# Minibinder swaps against an AsnC family regulator

The target is an AsnC family transcriptional regulator from Thermoprotei.

Target sequence: MSERASEIKLDHIDKKILEILQDNAKTPYAQIASQLGISEATVHLRIKKLVSMGVIKRFQAIIDPEKVGRKVTAIIGVITVPQKYSQVLKELEKMPEIVEIYDVAGEYSTILKVRVKNKEDLASLLDEIGKIDGVESTKTMYVLRVIKEDTRIKVD

Starting minibinder: MKEVIDVIRLFIEFMRRRREGRTRGVNLVASSGVSIKQSSGHTYYVQIGRNQVPFSDRATDEELLEIMELAIEIAKRNE

Predicted complex (target, then binder):
Amino acid sequence: MSERASEIKLDHIDKKILEILQDNAKTPYAQIASQLGISEATVHLRIKKLVSMGVIKRFQAIIDPEKVGRKVTAIIGVITVPQKYSQVLKELEKMPEIVEIYDVAGEYSTILKVRVKNKEDLASLLDEIGKIDGVESTKTMYVLRVIKEDTRIKVD
Amino acid sequence: MKEVIDVIRLFIEFMRRRREGRTRGVNLVASSGVSIKQSSGHTYYVQIGRNQVPFSDRATDEELLEIMELAIEIAKRNE
């Protein structure tokens, strides 16, 4: 028996439900039930379980940033004074242009993904990041194009 | 303004050297402090104050112009 956190167990039905919902979260439960040979009530209870366990974090639409005016994406490495790392993270978390923040191993303390309207707004965001007490420098990797961006997770 | 002009000058010089196959060891430093330097292999960066923007010598001219445009916008904020 593990002495760590509680173990999450997913059976075959759970895994198939996750696969179907990742392809189309609007798939009707009756259709899922028919595909899996189970009752619609069972599908509903399994999805409720998957949400309550935190396996399904949330349901949300995936939008194309460019079609809503966010035409520029960048990956930003931030170099931070070690003593001020927590403070910098707290400030970065408040910035809505920053959609991903990673605490990474290596020379950078933090890797950010940002989505902004244009290069002028990217420059403005870099200025705001640079004003955070503890930020020494940034390296901005301008995304020239996105080849693949896929949120699906293989469940086997 | 001085940093903006230097960004443009350094990118023009980098693109010229690239056409001639002369980017190895590039260390272009302008009087404003803007610089373009090689970091490793095919990777270079423009430095503008505390901001670096990396790019590749394998980038197309169009892609380098995108990077230069970002660098110009960064430089404008330092003036």

All structures and binding effects described here are computed predictions, not measurements.

## Round 1: R50K and Q52E

With R50K and Q52E in place, predicted binding stays about level. In the binder's loop, lysine keeps arginine's hydrogen bonds to the backbone of target G130 and V135. Position 52, on strand 4, pairs with target T138 and T140 through its own backbone, which glutamate also does. The starting design is retained.

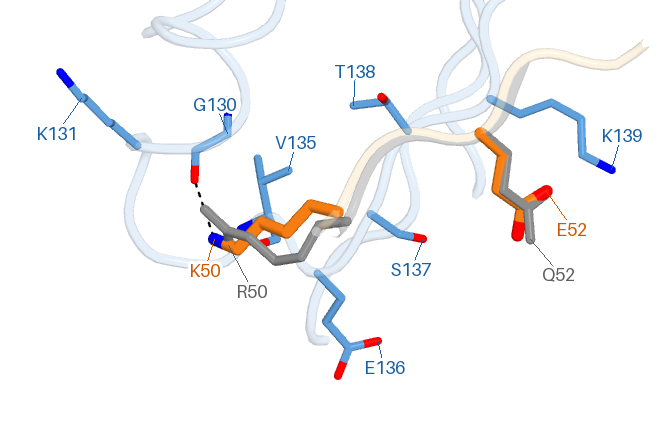
R50K and Q52E near target G130, V135 and T138, with old side chains gray, new ones orange and target residues blue. Dashes in these pictures mark polar contacts in a single prediction; some don't hold up in repeat predictions, and the text doesn't count them.

## Round 2: I74N and R77W

Following I74N and R77W, the complex shows severely impaired predicted binding. On helix 2, I74 rested against target A123 and L126, while R77 formed a salt bridge with target D127. The variant cannot be placed reliably, so its contacts are unknown. Losing both a hydrophobic side chain and a charge pair is a plausible cause.

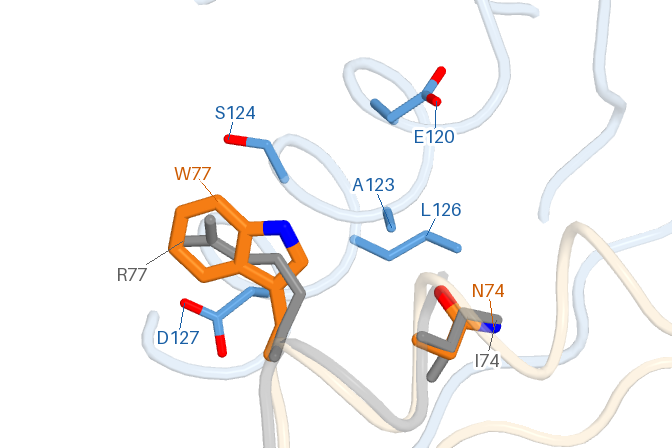
I74N and R77W near target A123, L126 and D127.

## Round 3: I5R and Q52E

The binder carrying I5R and Q52E roughly matches the best design so far in modelled binding. Position 5, on helix 1, has no lasting target contact before or after. E52 adds a salt bridge to target K139, but the pair brings no evident benefit and is not kept.

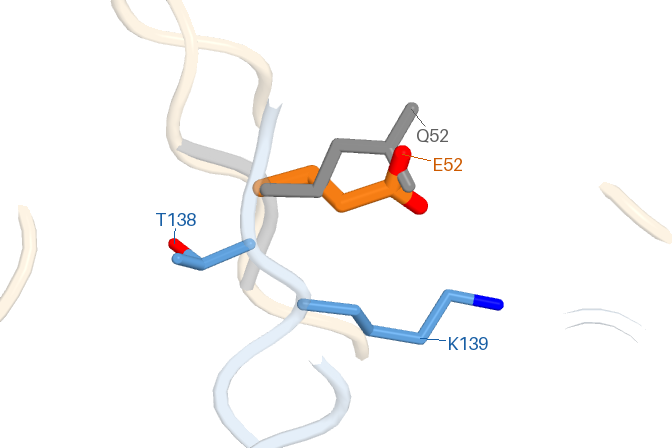
Q52E beside target T138 and K139.

## Round 4: Q52E and P54F

Between the best design so far and the Q52E/P54F variant, neither is predicted to bind clearly better. E52 again pairs with target K139. On strand 4, phenylalanine supplies the backbone NH that proline lacks and hydrogen-bonds to target T140, but proline's packing against target T140 and M141 disappears. These changes may offset each other, and the starting design stays.

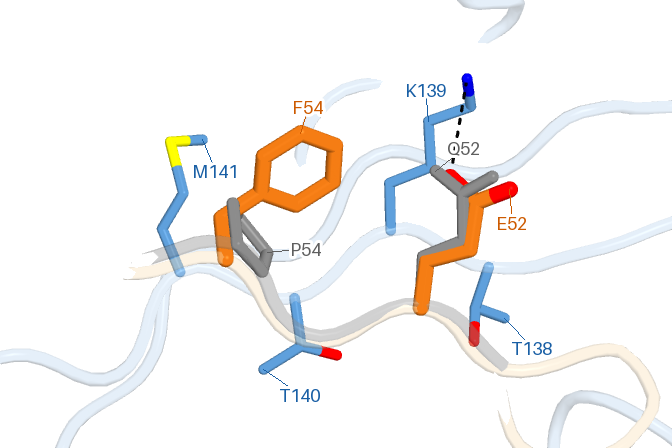
Q52E and P54F along target T138, K139, T140 and M141.

## Round 5: N51H and Q52E

With N51H and Q52E in place, predicted binding rises. On strand 4, histidine preserves asparagine's hydrogen bond to target T138 and adds packing against target L126, as suits a polar ring. E52 makes the same contacts as glutamine. Elsewhere, binder R77 trades its salt bridge for hydrogen bonds to target S124 and the E120 backbone.

Earlier pairs containing Q52E were neutral, which suggests a role for histidine without isolating it. Both swaps are carried forward.

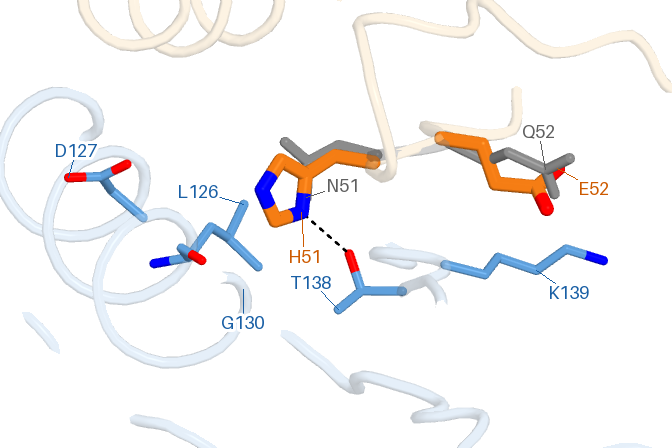
N51H and Q52E near target L126, T138 and K139.

## Round 6: E52R and E63R

Following E52R and E63R, modelled binding is greatly impaired. R52 retains the backbone pairing but no longer lies against target K139. On helix 2, R63 still touches target L144 while bringing positive charge close to target R145. Reversing charges beside these basic residues probably causes repulsion.

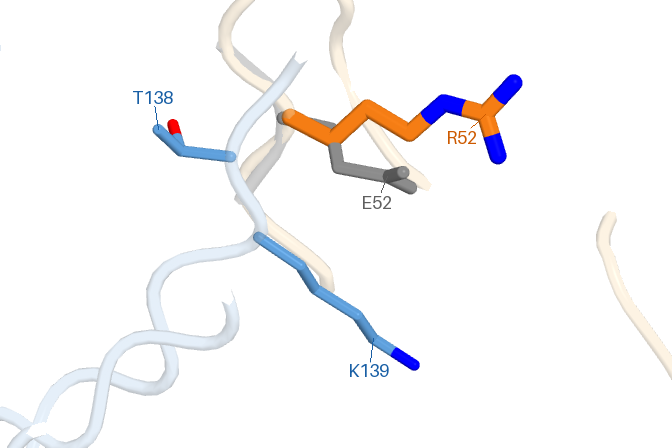
E52R beside target T138 and K139.

## Round 7: V53A and E66G

The binder carrying V53A and E66G falls far short of the best design so far in predicted binding. Position 53, on strand 4, only grazes target T140 either way. Glycine removes E66's salt bridge to target K119 and may loosen helix 2, where L70 loses contact with target Y142. Either swap could contribute.

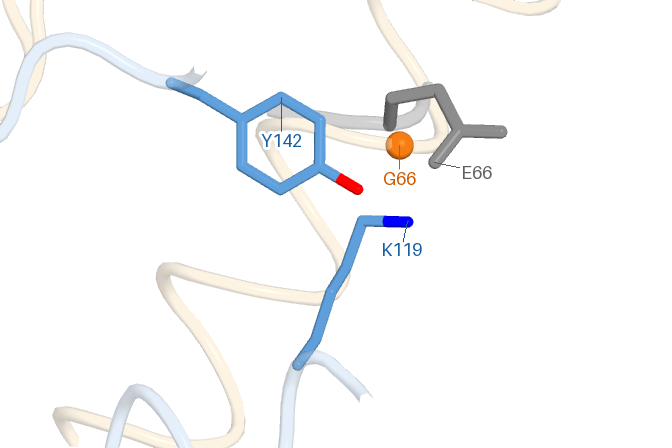
E66G near target K119 and Y142.

## Round 8: H51W and V53S

Of the best design so far and the H51W/V53S variant, the former is predicted to bind far better. Tryptophan still touches target L126, but its hydrogen bond goes to target T140 instead of T138. Serine gains a bond to the target T140 backbone, while binder R77 loses its hydrogen bonds. A bulky ring or the loss of valine's nonpolar surface may disturb the fit.

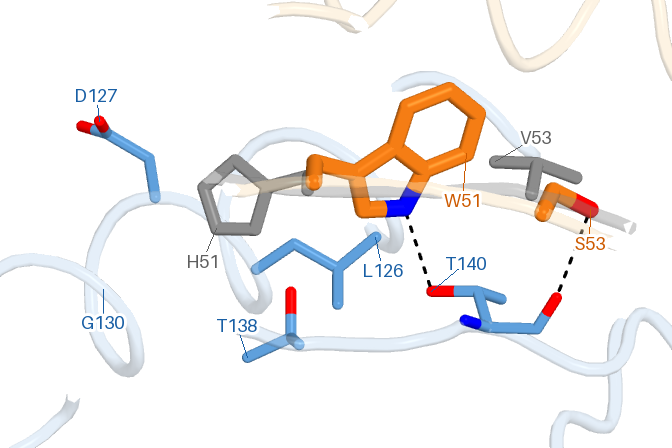
H51W and V53S near target L126, T138 and T140.

## Round 9: V53Y and L70W

With V53Y and L70W in place, predicted binding falls sharply. V53 lay just within reach of target T140, and L70, on helix 2, nestled among target K119, L122 and Y142. No trustworthy arrangement emerges for the variant, so crowding by the larger rings is only a guess.

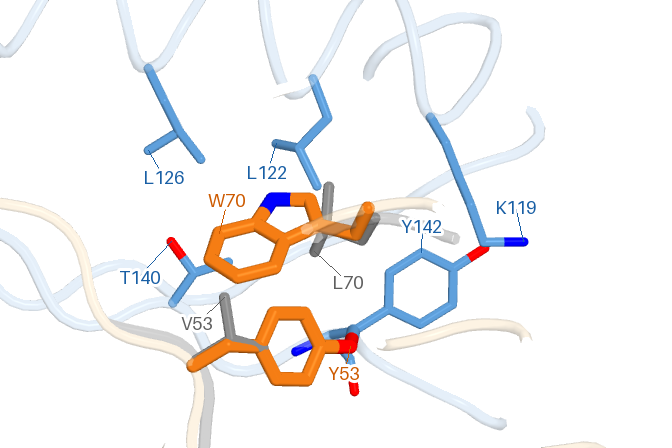
V53Y and L70W near target L122, T140 and Y142.

## Round 10: V53F and P54V

Following V53F and P54V, the complex shows weaker computed binding. F53 reaches target L126 and T140. V54 gains a backbone hydrogen bond to target T140 and still touches M141, but gives up proline's packing against target K139 and T140. With both gains and losses, the contacts do not clearly explain the decline.

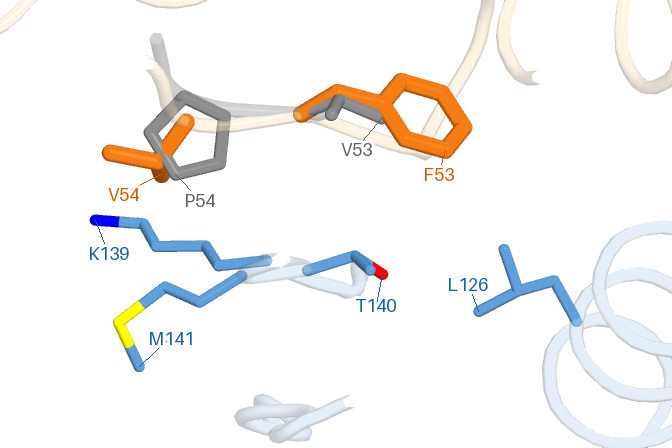
V53F and P54V near target L126, T140 and M141.

## Round 11: I74L and R77N

The binder carrying I74L and R77N underperforms the best design so far in predicted binding. Leucine keeps isoleucine's contacts with target A123 and L126. Asparagine bonds to the target A123 backbone but seems too short to replace arginine's bonds to target E120 and S124. Binder L70 also loses touch with target K119.

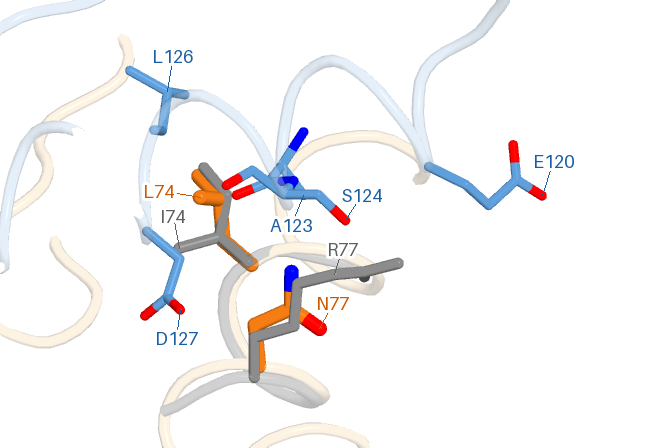
I74L and R77N near target E120, A123, S124 and L126.

## Round 12: L70F

Of the best design so far and the L70F variant, the better predicted binder is the former. Phenylalanine keeps leucine's partners and adds target A123, L126 and T140, while binder I74 loses its contact with target A123. The ring may crowd its neighbor, so touching more of the target need not mean fitting better.

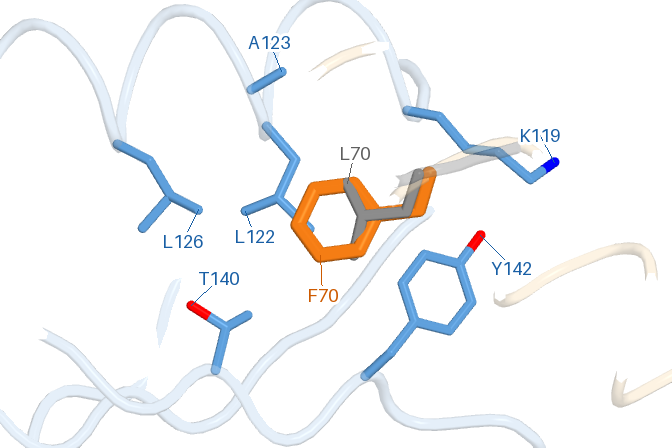
L70F among target K119, L122, A123, L126 and Y142.

## Round 13: P54F

With P54F in place, predicted binding rises. F54 stays against target K139 and exchanges proline's packing on target T140 and M141 for a backbone hydrogen bond to T140, probably extending the pairing between strands. The same exchange brought no gain in round 4, when position 51 was asparagine, so its value appears to depend on context. P54F is carried forward.

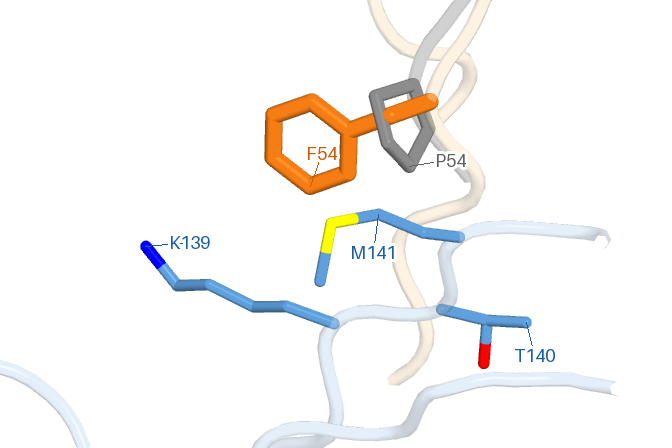
P54F beside target K139, T140 and M141.

## Round 14: Q38R

Following Q38R, modelled binding is essentially unchanged. Neither side chain at this strand 2 position holds a contact with the target, so the added charge has no apparent partner there. The swap is not kept.

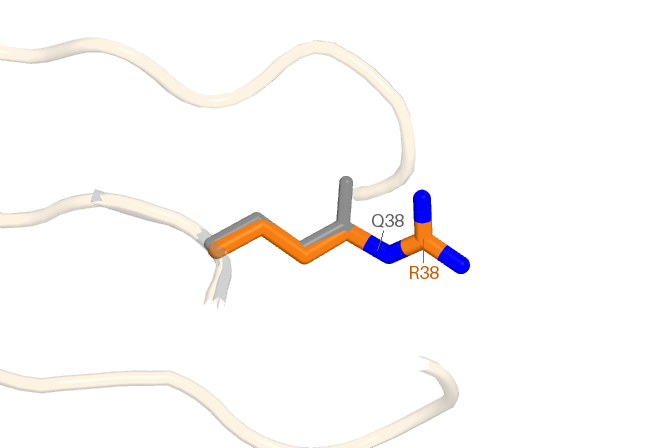
Q38R, with no target residue near enough to draw.

## Round 15: R24S

The binder carrying R24S is predicted to bind about as well as the best design so far. This loop position makes no consistent target contact as arginine or serine, which probably explains the tolerance. R24 stays.

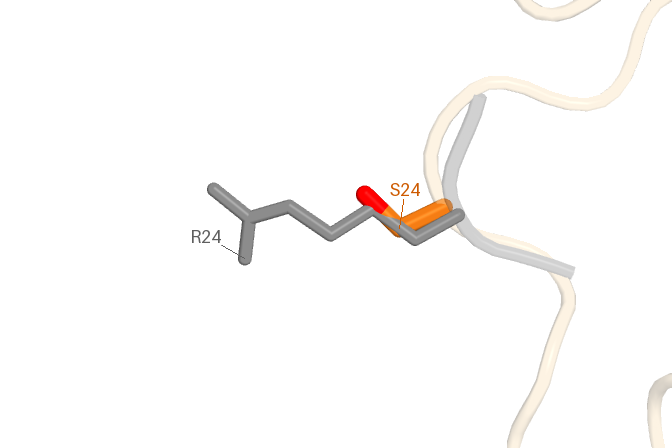
R24S, with no target residue close enough to appear.

## Round 16: H51D

Between the best design so far and the H51D variant, the predictions strongly favor the former. Aspartate keeps the hydrogen bond to target T138 but loses the ring's packing against target L126 and T138. Binder R50 and R77 also shed some contacts. The hydrogen bond alone seems insufficient, and a charge may sit poorly beside the target's leucine.

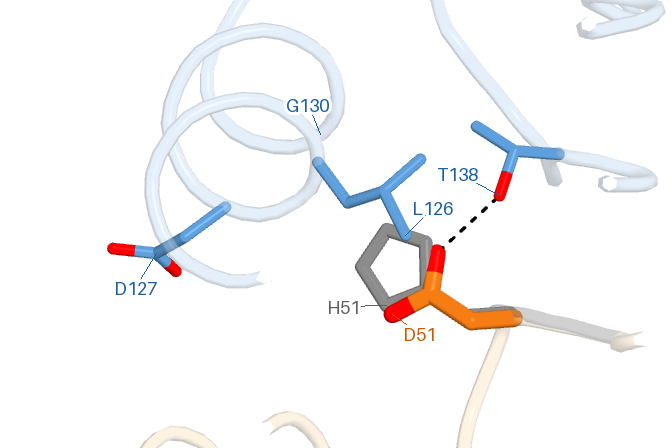
H51D near target L126, D127 and T138.

## Round 17: R50N and H51D

With R50N and H51D in place, predicted binding drops steeply. D51 again lacks histidine's packing. N50 remains paired with the target T138 backbone, but the shorter residue loses the hydrogen bonds to target G130 and V135. Because H51D alone is so costly, the effect of R50N is uncertain.

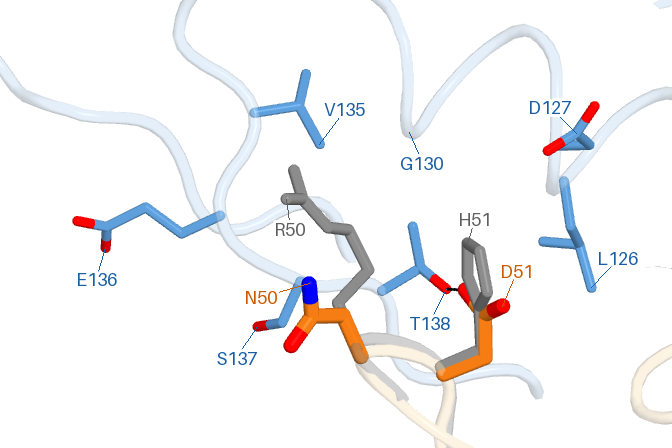
R50N and H51D near target L126, G130, V135 and T138.

## Round 18: I67M and E73R

Following I67M and E73R, both on helix 2, the complex shows impaired predicted binding. Methionine touches target Y142, as isoleucine did. R73 replaces a like-charge encounter with a salt bridge to target E120, while binder R77 trades its hydrogen bonds for a salt bridge to target D127. That rearrangement or methionine's flexibility may be costly, but the contacts leave the cause open.

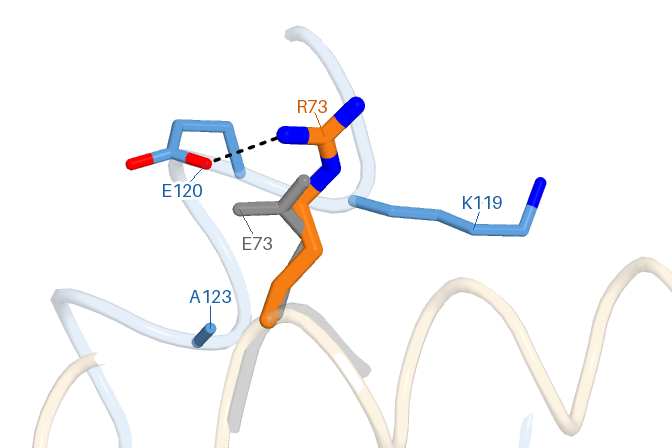
E73R near target K119, E120 and A123.

## Round 19: R50K and N78Q

The binder carrying R50K and N78Q outperforms the best design so far in predicted binding. Lysine preserves the hydrogen bonds to the backbone of target G130 and V135 and leans on target E136 instead of S137. Loop position 78 has no stable target contact in either form. The contacts offer little explanation, and neither swap is tested alone. Both are carried forward.

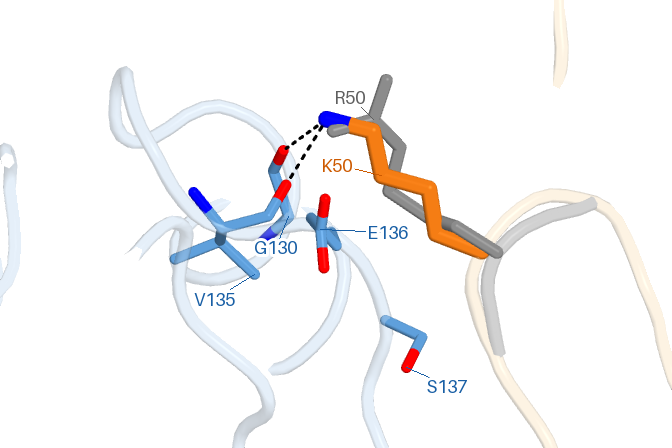
R50K near target G130, V135, E136 and S137.

## The best design

The best design overall combines R50K, N51H, Q52E, P54F and N78Q. It is predicted to bind far better than the starting design, and its interface is modelled with confidence.

Final sequence: MKEVIDVIRLFIEFMRRRREGRTRGVNLVASSGVSIKQSSGHTYYVQIGKHEVFFSDRATDEELLEIMELAIEIAKRQE

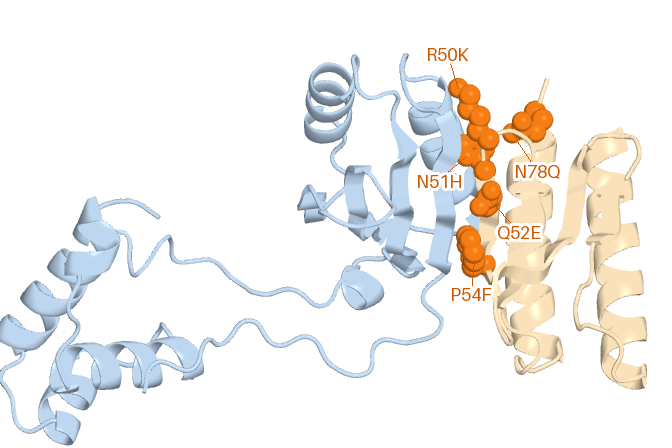
The final complex, with the target pale blue, the binder pale orange and side chains changed from the start as orange spheres.

## What this target wants

The predictions favor a binder whose backbone at positions 50, 52 and 54 pairs with target T138 and T140. Position 50 suits a long, basic side chain that reaches the backbone of target G130 and V135. Histidine suits position 51, combining a hydrogen bond to target T138 with packing against target L126. With H51 present, phenylalanine beats proline at 54. Glutamate at 52 complements target K139, although it shows no benefit of its own.

On helix 2, the favored pattern is aliphatic I67, L70 and I74 against target Y142, L122, A123 and L126. Around them, binder E63 touches target L144, acidic E66 and E69 pair with target K119, and the long R77 reaches target E120, S124 and D127.

The clearest swaps to avoid are H51D and L70F, each tested alone. Paired swaps also argue, less directly, against arginine at 52 and 63, glycine at 66, tryptophan at 51 or 70, and replacing V53, I74 or R77. Extra contacts or a new salt bridge do not by themselves ensure better predicted binding.